The target is a DNA-binding helix-turn-helix protein from Megasphaera.

Target sequence: MTTLNENIKRTRLQQKMTLDDVAKIVGVSRQTIQRYESGVIGNIPSDRIEKIALALHTTPGALMGWEQAEDQNGYYDDSDIAELAEKLRTDPELKILFSAAADLSPEEMQQAANYIRFLKTERNK

Starting binder sequence: SKEERERLEPELYTTMAELILAVEKQAEVEASGDVSPKSRRLLANLQQRIDFNAEKASNIMKAL

In silico complex, binder last:
Amino acid sequence: MTTLNENIKRTRLQQKMTLDDVAKIVGVSRQTIQRYESGVIGNIPSDRIEKIALALHTTPGALMGWEQAEDQNGYYDDSDIAELAEKLRTDPELKILFSAAADLSPEEMQQAANYIRFLKTERNK
Amino acid sequence: SKEERERLEPELYTTMAELILAVEKQAEVEASGDVSPKSRRLLANLQQRIDFNAEKASNIMKAL
């Protein structure tokens, strides 16, 4: 199992980039990138992970180790994501829910996802 | 702005879809009772996916 911190360093070195190269693109100090790679900063914001992934010519999923942990029968795929995303975009009841959710914290967003999961399970009964 | 909204709204739906699917898969694996090393790795990866997508969705909603 590889960690986010290890994957950032490994990918940077594979791309033959310096800490300064990545820092300039991401918009942080060289020291901040070093701290991400060493694990001194343990909670990297999602926006920052996305910028780092762009700088390293990769994806957040690759950095987070999701693509390495992919199992034939263990994960949903991109097709499943696209199908549900379209239902969320077109369903008027779900659009109203998202309008009401404008200020939810990440924890509250996770709870909203749990409620949607529970409702989908109940509707199939 | 209109341009930011047009870029962010599709990303929001994709992000929420991934969040929901990851939560569903996490619940399925937990309910299975499988405690193998493979299942534990899957659960850890799903939790990272959930955390990332929940934060991303929250940030997109604030920007809209």

All structures and binding effects described here are computed predictions, not measurements.

It is through p.Ile20Val + p.Glu24Ser that the starting binder is modified, and its predicted affinity holds steady. In the binder's first helix, the smaller Val20 keeps target Leu84, Ala113 and Ile116, exchanging Leu88 for Arg117. Ser24 still meets target Arg117 but lacks the salt bridge to Lys120, which suggests that this charge pair is dispensable. The starting binder remains the best design so far.

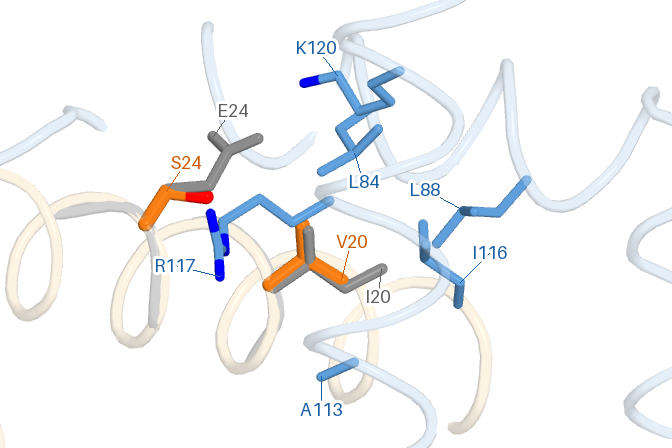
Replacements p.Ile20Val + p.Glu24Ser near target Leu84, Leu88, Arg117 and Lys120, with old side chains gray, new ones orange and target residues blue. Throughout, dashed lines are the polar contacts of just the one model drawn; some don't hold up in repeat predictions, and the text doesn't count them.

Against the target, the p.Ala17Gly + p.Glu18Leu variant is predicted to perform worse than the best design so far. Binder Ala17 nestles against target Ile81, Leu84 and Ala85, whereas glycine only grazes Leu84 and Leu88. Binder Leu18 meets target Ile81, as the glutamate does. Losing a well-seated methyl group and loosening the helix with glycine may explain the decline. Neither replacement is kept.

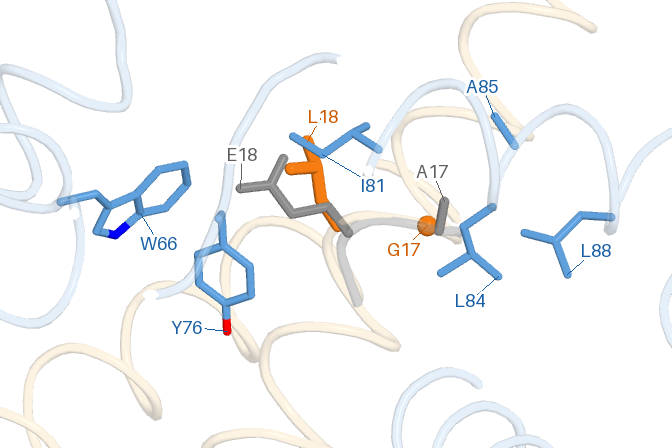
Replacements p.Ala17Gly + p.Glu18Leu with target Ile81, Leu84, Ala85 and Leu88.

What is modeled in this case is p.Leu19Lys + p.Phe52Ser, and it appears to impair binding severely. Binder Leu19 originally lies against target Met109 and Ala113, while Phe52, in the second helix, occupies a site formed by target Ser46, Ile49, Glu50, Pro60, Met64 and Trp66. The variant cannot be placed reliably, so its contacts are unknown. Adding a charge at one nonpolar contact and removing the ring from another could each be costly. Both replacements are discarded.

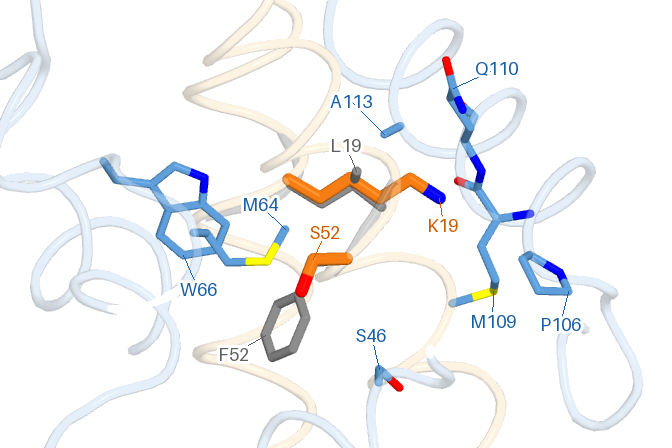
The p.Leu19Lys + p.Phe52Ser variant laid onto the earlier pose, with target Met64, Trp66, Met109 and Ala113.

With p.Glu24Ser + p.Lys25Arg, the modeled complex seems just as tightly bound. Binder Ser24 again gives up the salt bridge to target Lys120 while staying beside Arg117. Binder Arg25 preserves the positive charge and moves the contact from Gly74 to Tyr75 in a target loop. Both positions seem tolerant of these changes, which are not adopted.

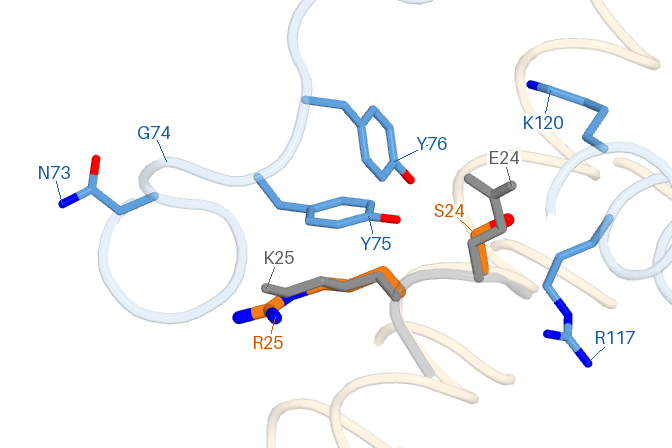
Replacements p.Glu24Ser + p.Lys25Arg with target Gly74, Tyr75, Arg117 and Lys120.

Modified through p.Glu24Ala + p.Glu55Asp, the binder shows about the same predicted affinity. Binder Ala24 also retains target Arg117 without the Lys120 bridge. The shorter binder Asp55 lets go of target Pro45 and Pro106, but keeps the hydrogen bond to the Ser46 backbone and adds another to that serine. These gains and losses may balance, and the starting binder is retained.

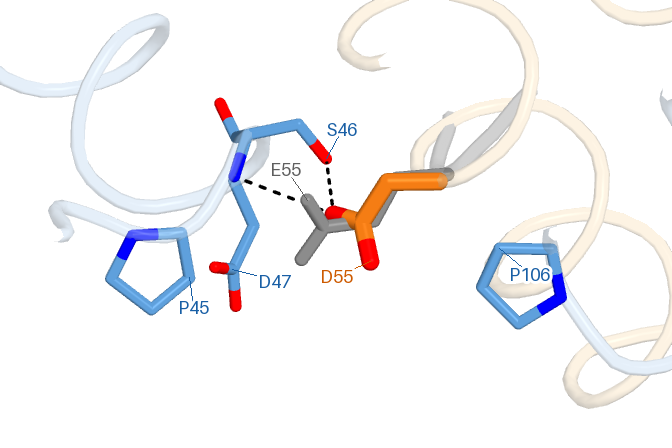
Replacement p.Glu55Asp with target Pro45, Ser46 and Pro106.

The p.Met16Arg + p.Arg49Met variant is expected to bind less well than the best design so far. Binder Met16 rests against target Phe98 and Met109, a nonpolar surface ill suited to arginine, which makes only glancing contacts nearby. Binder Met49 keeps target Trp66 but loses Tyr75 and Tyr76, including the hydrogen bond to the latter. Either loss could be responsible, and the variant is set aside.

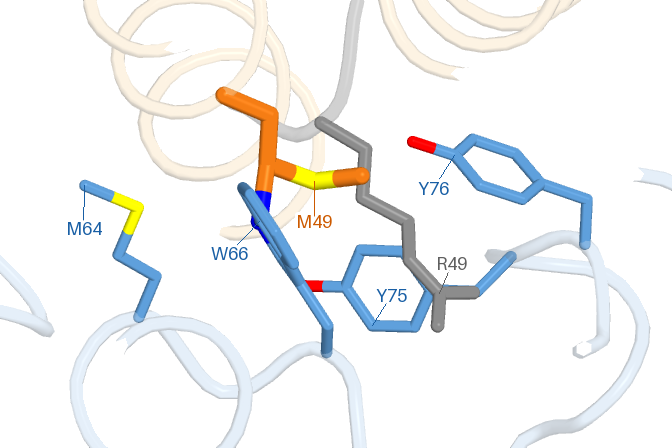
Replacement p.Arg49Met with target Trp66, Tyr75 and Tyr76.

When p.Tyr13Asp + p.Gln48Tyr is modeled, it appears to impair binding. Binder Tyr13 covers target Ala85, Leu88, Arg89 and Phe98. Aspartate gains a salt bridge to target Lys95 but abandons Leu88 and Phe98, plausibly a poor exchange of nonpolar burial for a charge pair. Binder Tyr48 meets target Met1 instead of Met64 and Trp66, which the glutamine only brushes. Neither is carried forward.

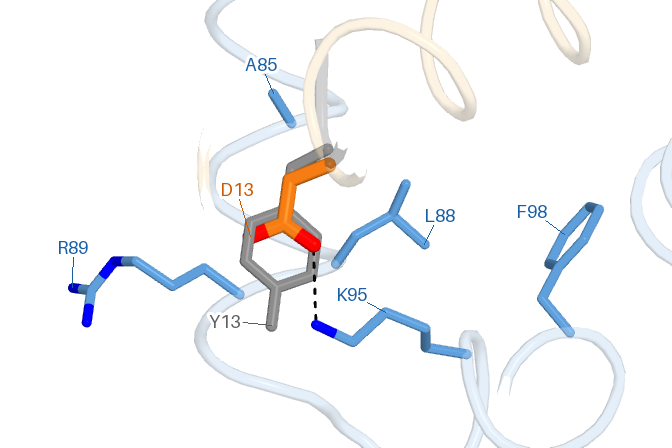
Replacement p.Tyr13Asp with target Ala85, Leu88, Arg89, Lys95 and Phe98.

With p.Ala27Trp + p.Phe52Gln, the predicted complex seems more loosely bound. Binder Trp27, despite its bulk, reaches only target Arg117, as alanine does. The polar binder Gln52 holds no persistent contact, vacating the site around target Ile49, Pro60 and Trp66. That vacancy is the likelier cause, and the variant is dropped.

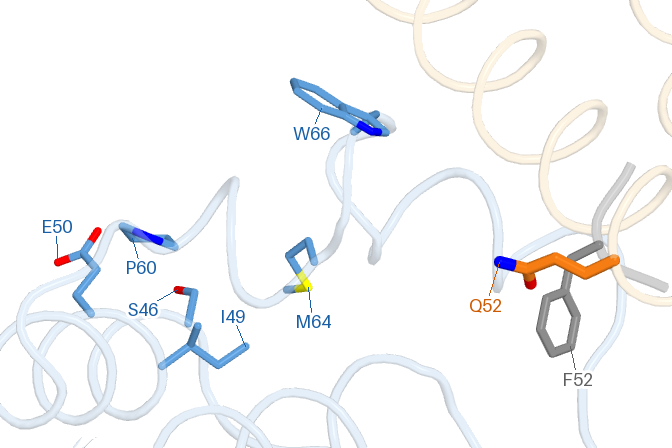
Replacement p.Phe52Gln with target Ile49, Pro60, Met64 and Trp66.

It is through p.Tyr13Leu + p.Ser58Thr that the binder is altered, and its computed affinity is essentially unchanged. Binder Leu13 loses target Ala85 but, unlike aspartate, preserves Leu88 and Phe98, so a ring may be unnecessary here. Binder Thr58 maintains the hydrogen bond to the target Leu104 backbone and the contact with Pro106, though not Ser105. The starting binder stays in place.

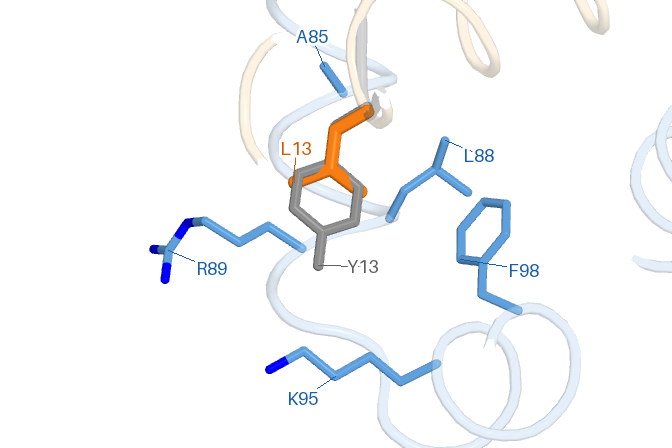
Replacement p.Tyr13Leu with target Ala85, Leu88, Arg89 and Phe98.

Against the target, the p.Gln48Ile + p.Glu55Asp variant is predicted to perform better than the best design so far. Binder Ile48 settles against target Met64 and Trp66, turning glutamine's marginal contact into hydrophobic packing. Binder Asp55 again trades the two target prolines for an extra hydrogen bond to Ser46. Since Asp55 brought no net gain alongside Ala24, isoleucine is the more plausible contributor, although it is not tested alone. Both replacements are carried forward.

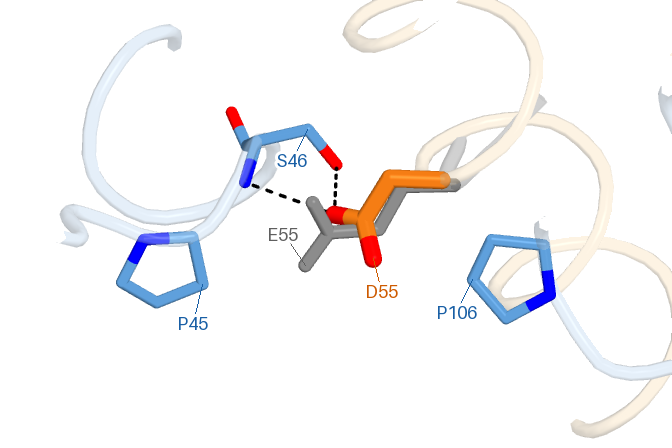
Replacement p.Glu55Asp with target Pro45, Ser46 and Pro106.

Here p.Ala22Val + p.Val23His is modeled, and it appears to weaken binding. Binder Val22 stays against target Tyr76 but lacks the hydrogen bond made by the Ala22 backbone, perhaps because a branched side chain disturbs the close approach. Binder His23 adds target Gln110 to the existing Asn114 contact. Elsewhere, binder Leu19 and Leu42 separate from target Met109 and Tyr75, respectively. The pair is not retained.

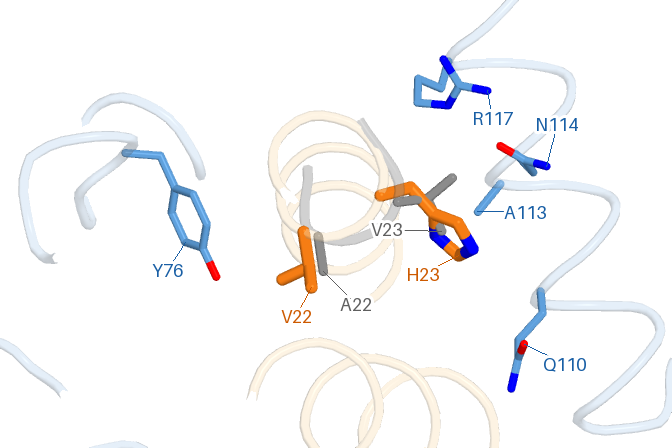
Replacements p.Ala22Val + p.Val23His with target Tyr76, Gln110 and Asn114.

With p.Val23Gln + p.Ser58Ala, the modeled complex seems more tightly bound. Where binder Val23 simply touches target Asn114, glutamine hydrogen-bonds to the backbone at Gln110 and Asn114 and reaches Arg117. A flexible amide seems well matched to this polar stretch of target helix. Binder Ala58 keeps target Pro106 and forfeits the hydrogen bond to Leu104, but alanine's helix preference may compensate. The contributions cannot be separated, and both replacements join Ile48 and Asp55 in the best design so far.

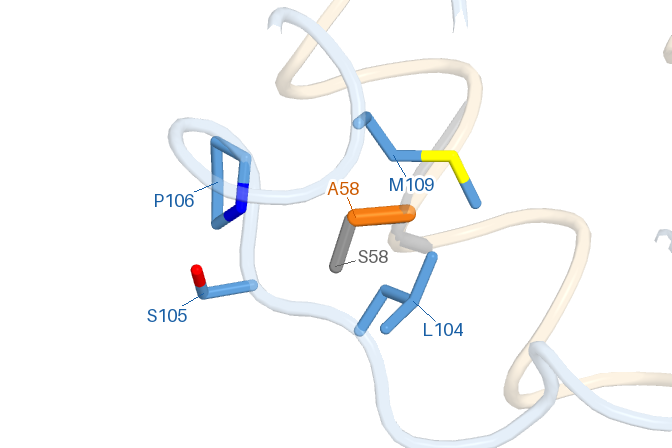
Replacement p.Ser58Ala with target Leu104, Ser105 and Pro106.

Modified through p.Ile48Gln + p.Ile50Glu, the binder suffers a large fall in predicted affinity. Binder residue 48 loses target Met64 and Trp66, residue 50 loses target Gln110, and the binder shifts position, leaving neither with a lasting partner. Gln48 is compatible with the starting complex, so the new charge at binder position 50 probably adds to the damage. Both isoleucines stay.

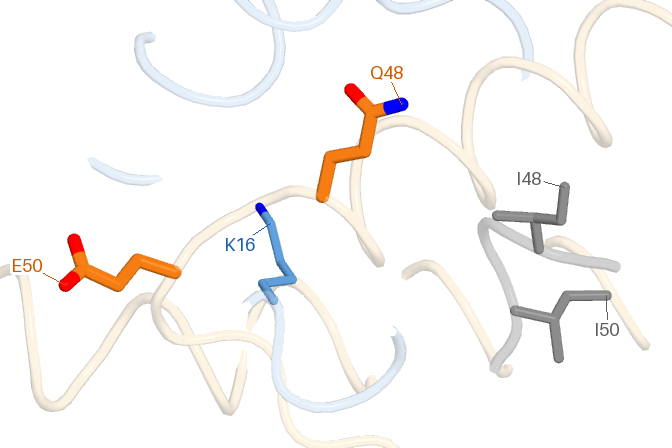
Replacements p.Ile48Gln + p.Ile50Glu, with the old binder laid onto the new pose and target Lys16 drawn.

The p.Met16Ile + p.Phe52Met variant is expected to bind far less well than the best design so far. Binder Ile16 keeps target Phe98 and exchanges Ala113 for Leu88, while binder Leu12 and Tyr13 both lose Phe98. Binder Met52 leaves the phenylalanine's site and meets target His57 instead. Hydrophobicity alone may therefore be insufficient at position 52, though the disturbance around target Phe98 could also matter. The variant is discarded.

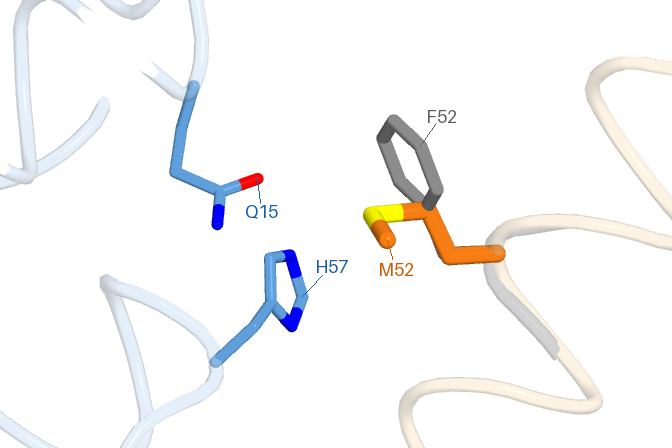
Replacement p.Phe52Met, with the old binder laid onto the new pose and target Gln15 and His57 drawn.

What is modeled in this case is p.Gln23Met + p.Phe52Leu, and it appears to impair binding. Binder Met23 lies along target Gln110 and Asn114 without glutamine's hydrogen bonds or its Arg117 contact. Binder Leu52 finds no stable partner, suggesting that it cannot substitute for the flat aromatic ring. Neither replacement is kept.

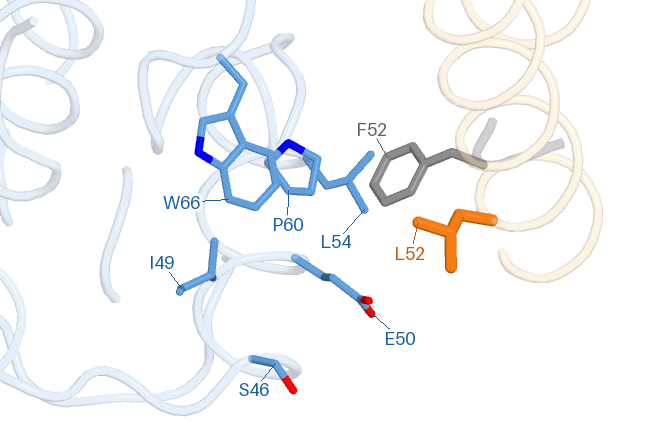
Replacement p.Phe52Leu with target Ser46, Ile49, Glu50, Pro60 and Trp66.

With p.Glu11Asp + p.Ala27Ile, the predicted complex seems about as tightly bound. Binder Glu11 sits near the like-charged target Glu50, and the shorter aspartate withdraws from contact. Binder Ile27 only skims target Arg117, as alanine does. Any relief of repulsion may be minor or offset by the loss of the hydrogen bond from binder Gln23 to target Asn114. The best design so far is unchanged.

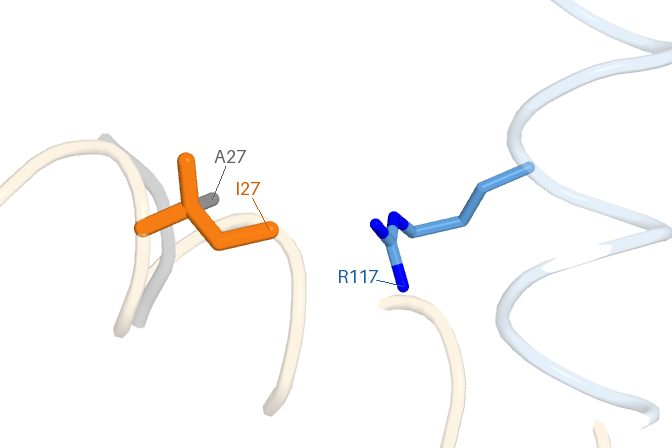
Replacement p.Ala27Ile with target Arg117.

It is through p.Phe52Tyr + p.Ala54Glu that the binder is modified, and its computed affinity falls sharply. Binder Tyr52 largely preserves the ring's contacts and hydrogen-bonds to target Glu50, so its contacts do not explain the decline. Binder Glu54 keeps target Gln110 but loses Pro106, and binder Gln23 loses both hydrogen bonds to the target backbone. A larger, charged residue may fit poorly in alanine's place, though the hydroxyl on Tyr52 could also carry a cost. Both are dropped.

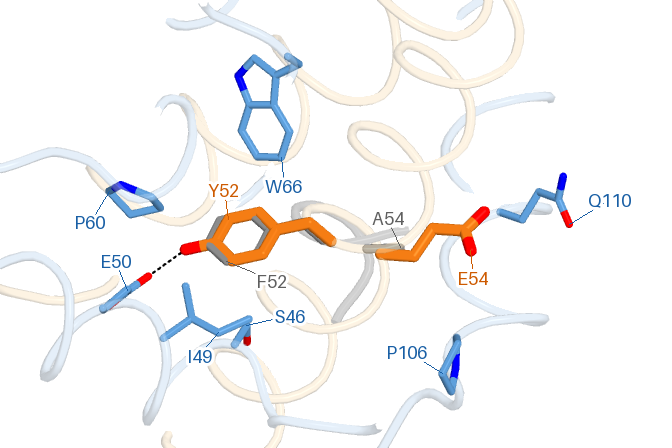
Replacements p.Phe52Tyr + p.Ala54Glu with target Glu50, Trp66, Pro106 and Gln110.

Against the target, the p.Tyr13Arg + p.Ile20Tyr variant is predicted to perform far worse than the best design so far. Binder Arg13 retains all of the tyrosine's partners but brings a positive charge beside target Arg89. Binder Tyr20 loses target Leu88 and Ala113, and nearby binder Gln23 and Glu24 lose their bonds to target Asn114 and Lys120, respectively. The ring may be too bulky for a site that accommodates isoleucine or valine. Neither replacement is adopted.

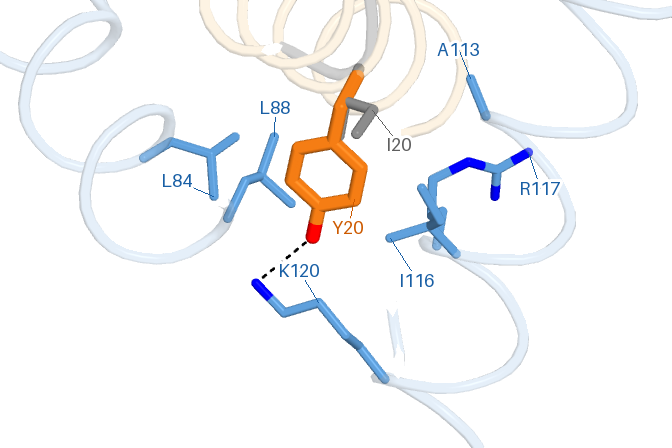
Replacement p.Ile20Tyr with target Leu84, Leu88, Ala113, Ile116 and Lys120.

The best design overall carries p.Val23Gln + p.Gln48Ile + p.Glu55Asp + p.Ser58Ala. It is predicted to bind far better than the starting binder, and its interface is modeled with confidence.

Final binder sequence: SKEERERLEPELYTTMAELILAQEKQAEVEASGDVSPKSRRLLANLQIRIDFNADKAANIMKAL

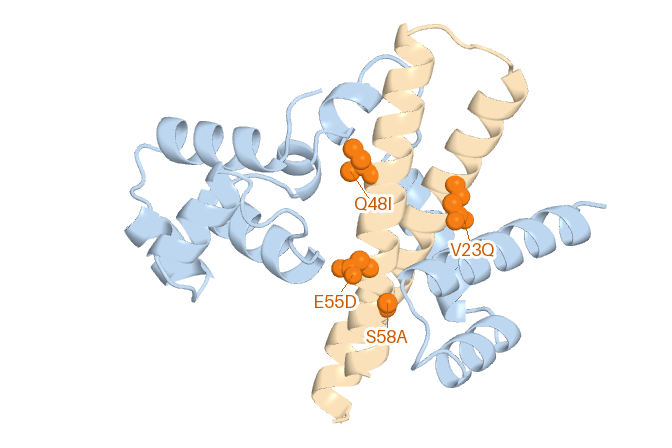
The whole final complex, with the target pale blue, the binder pale orange and side chains that differ from the start as orange spheres.

The predictions favor a binder whose first helix presents a nonpolar face to target Ile81, Leu84, Leu88, Phe98, Ala113 and Ile116. That face has tyrosine or leucine at binder position 13, methionine at 16, alanine at 17, leucine at 19 and 21, and isoleucine or valine at 20. Beside it, binder Ala22 sits against target Tyr76, and Gln23 supplies an amide for the target backbone at Gln110 and Asn114.

On the second helix, the predictions favor Phe52 against target Ile49, Pro60 and Trp66, Ile48 against target Met64 and Trp66, and Arg49 bonded to target Tyr76. The favored design also has binder Ile50 at target Gln110, Asp55 at target Ser46, and small alanines at 54 and 58 beside target Pro106. Binder positions 11, 24, 25 and 27 appear more forgiving.

Because the replacements come in pairs, individual effects remain inferences. The predictions nevertheless argue against replacing binder Phe52, placing glycine at 17 or a bulky ring at 20, and introducing charges at 13, 16, 19, 50 or 54.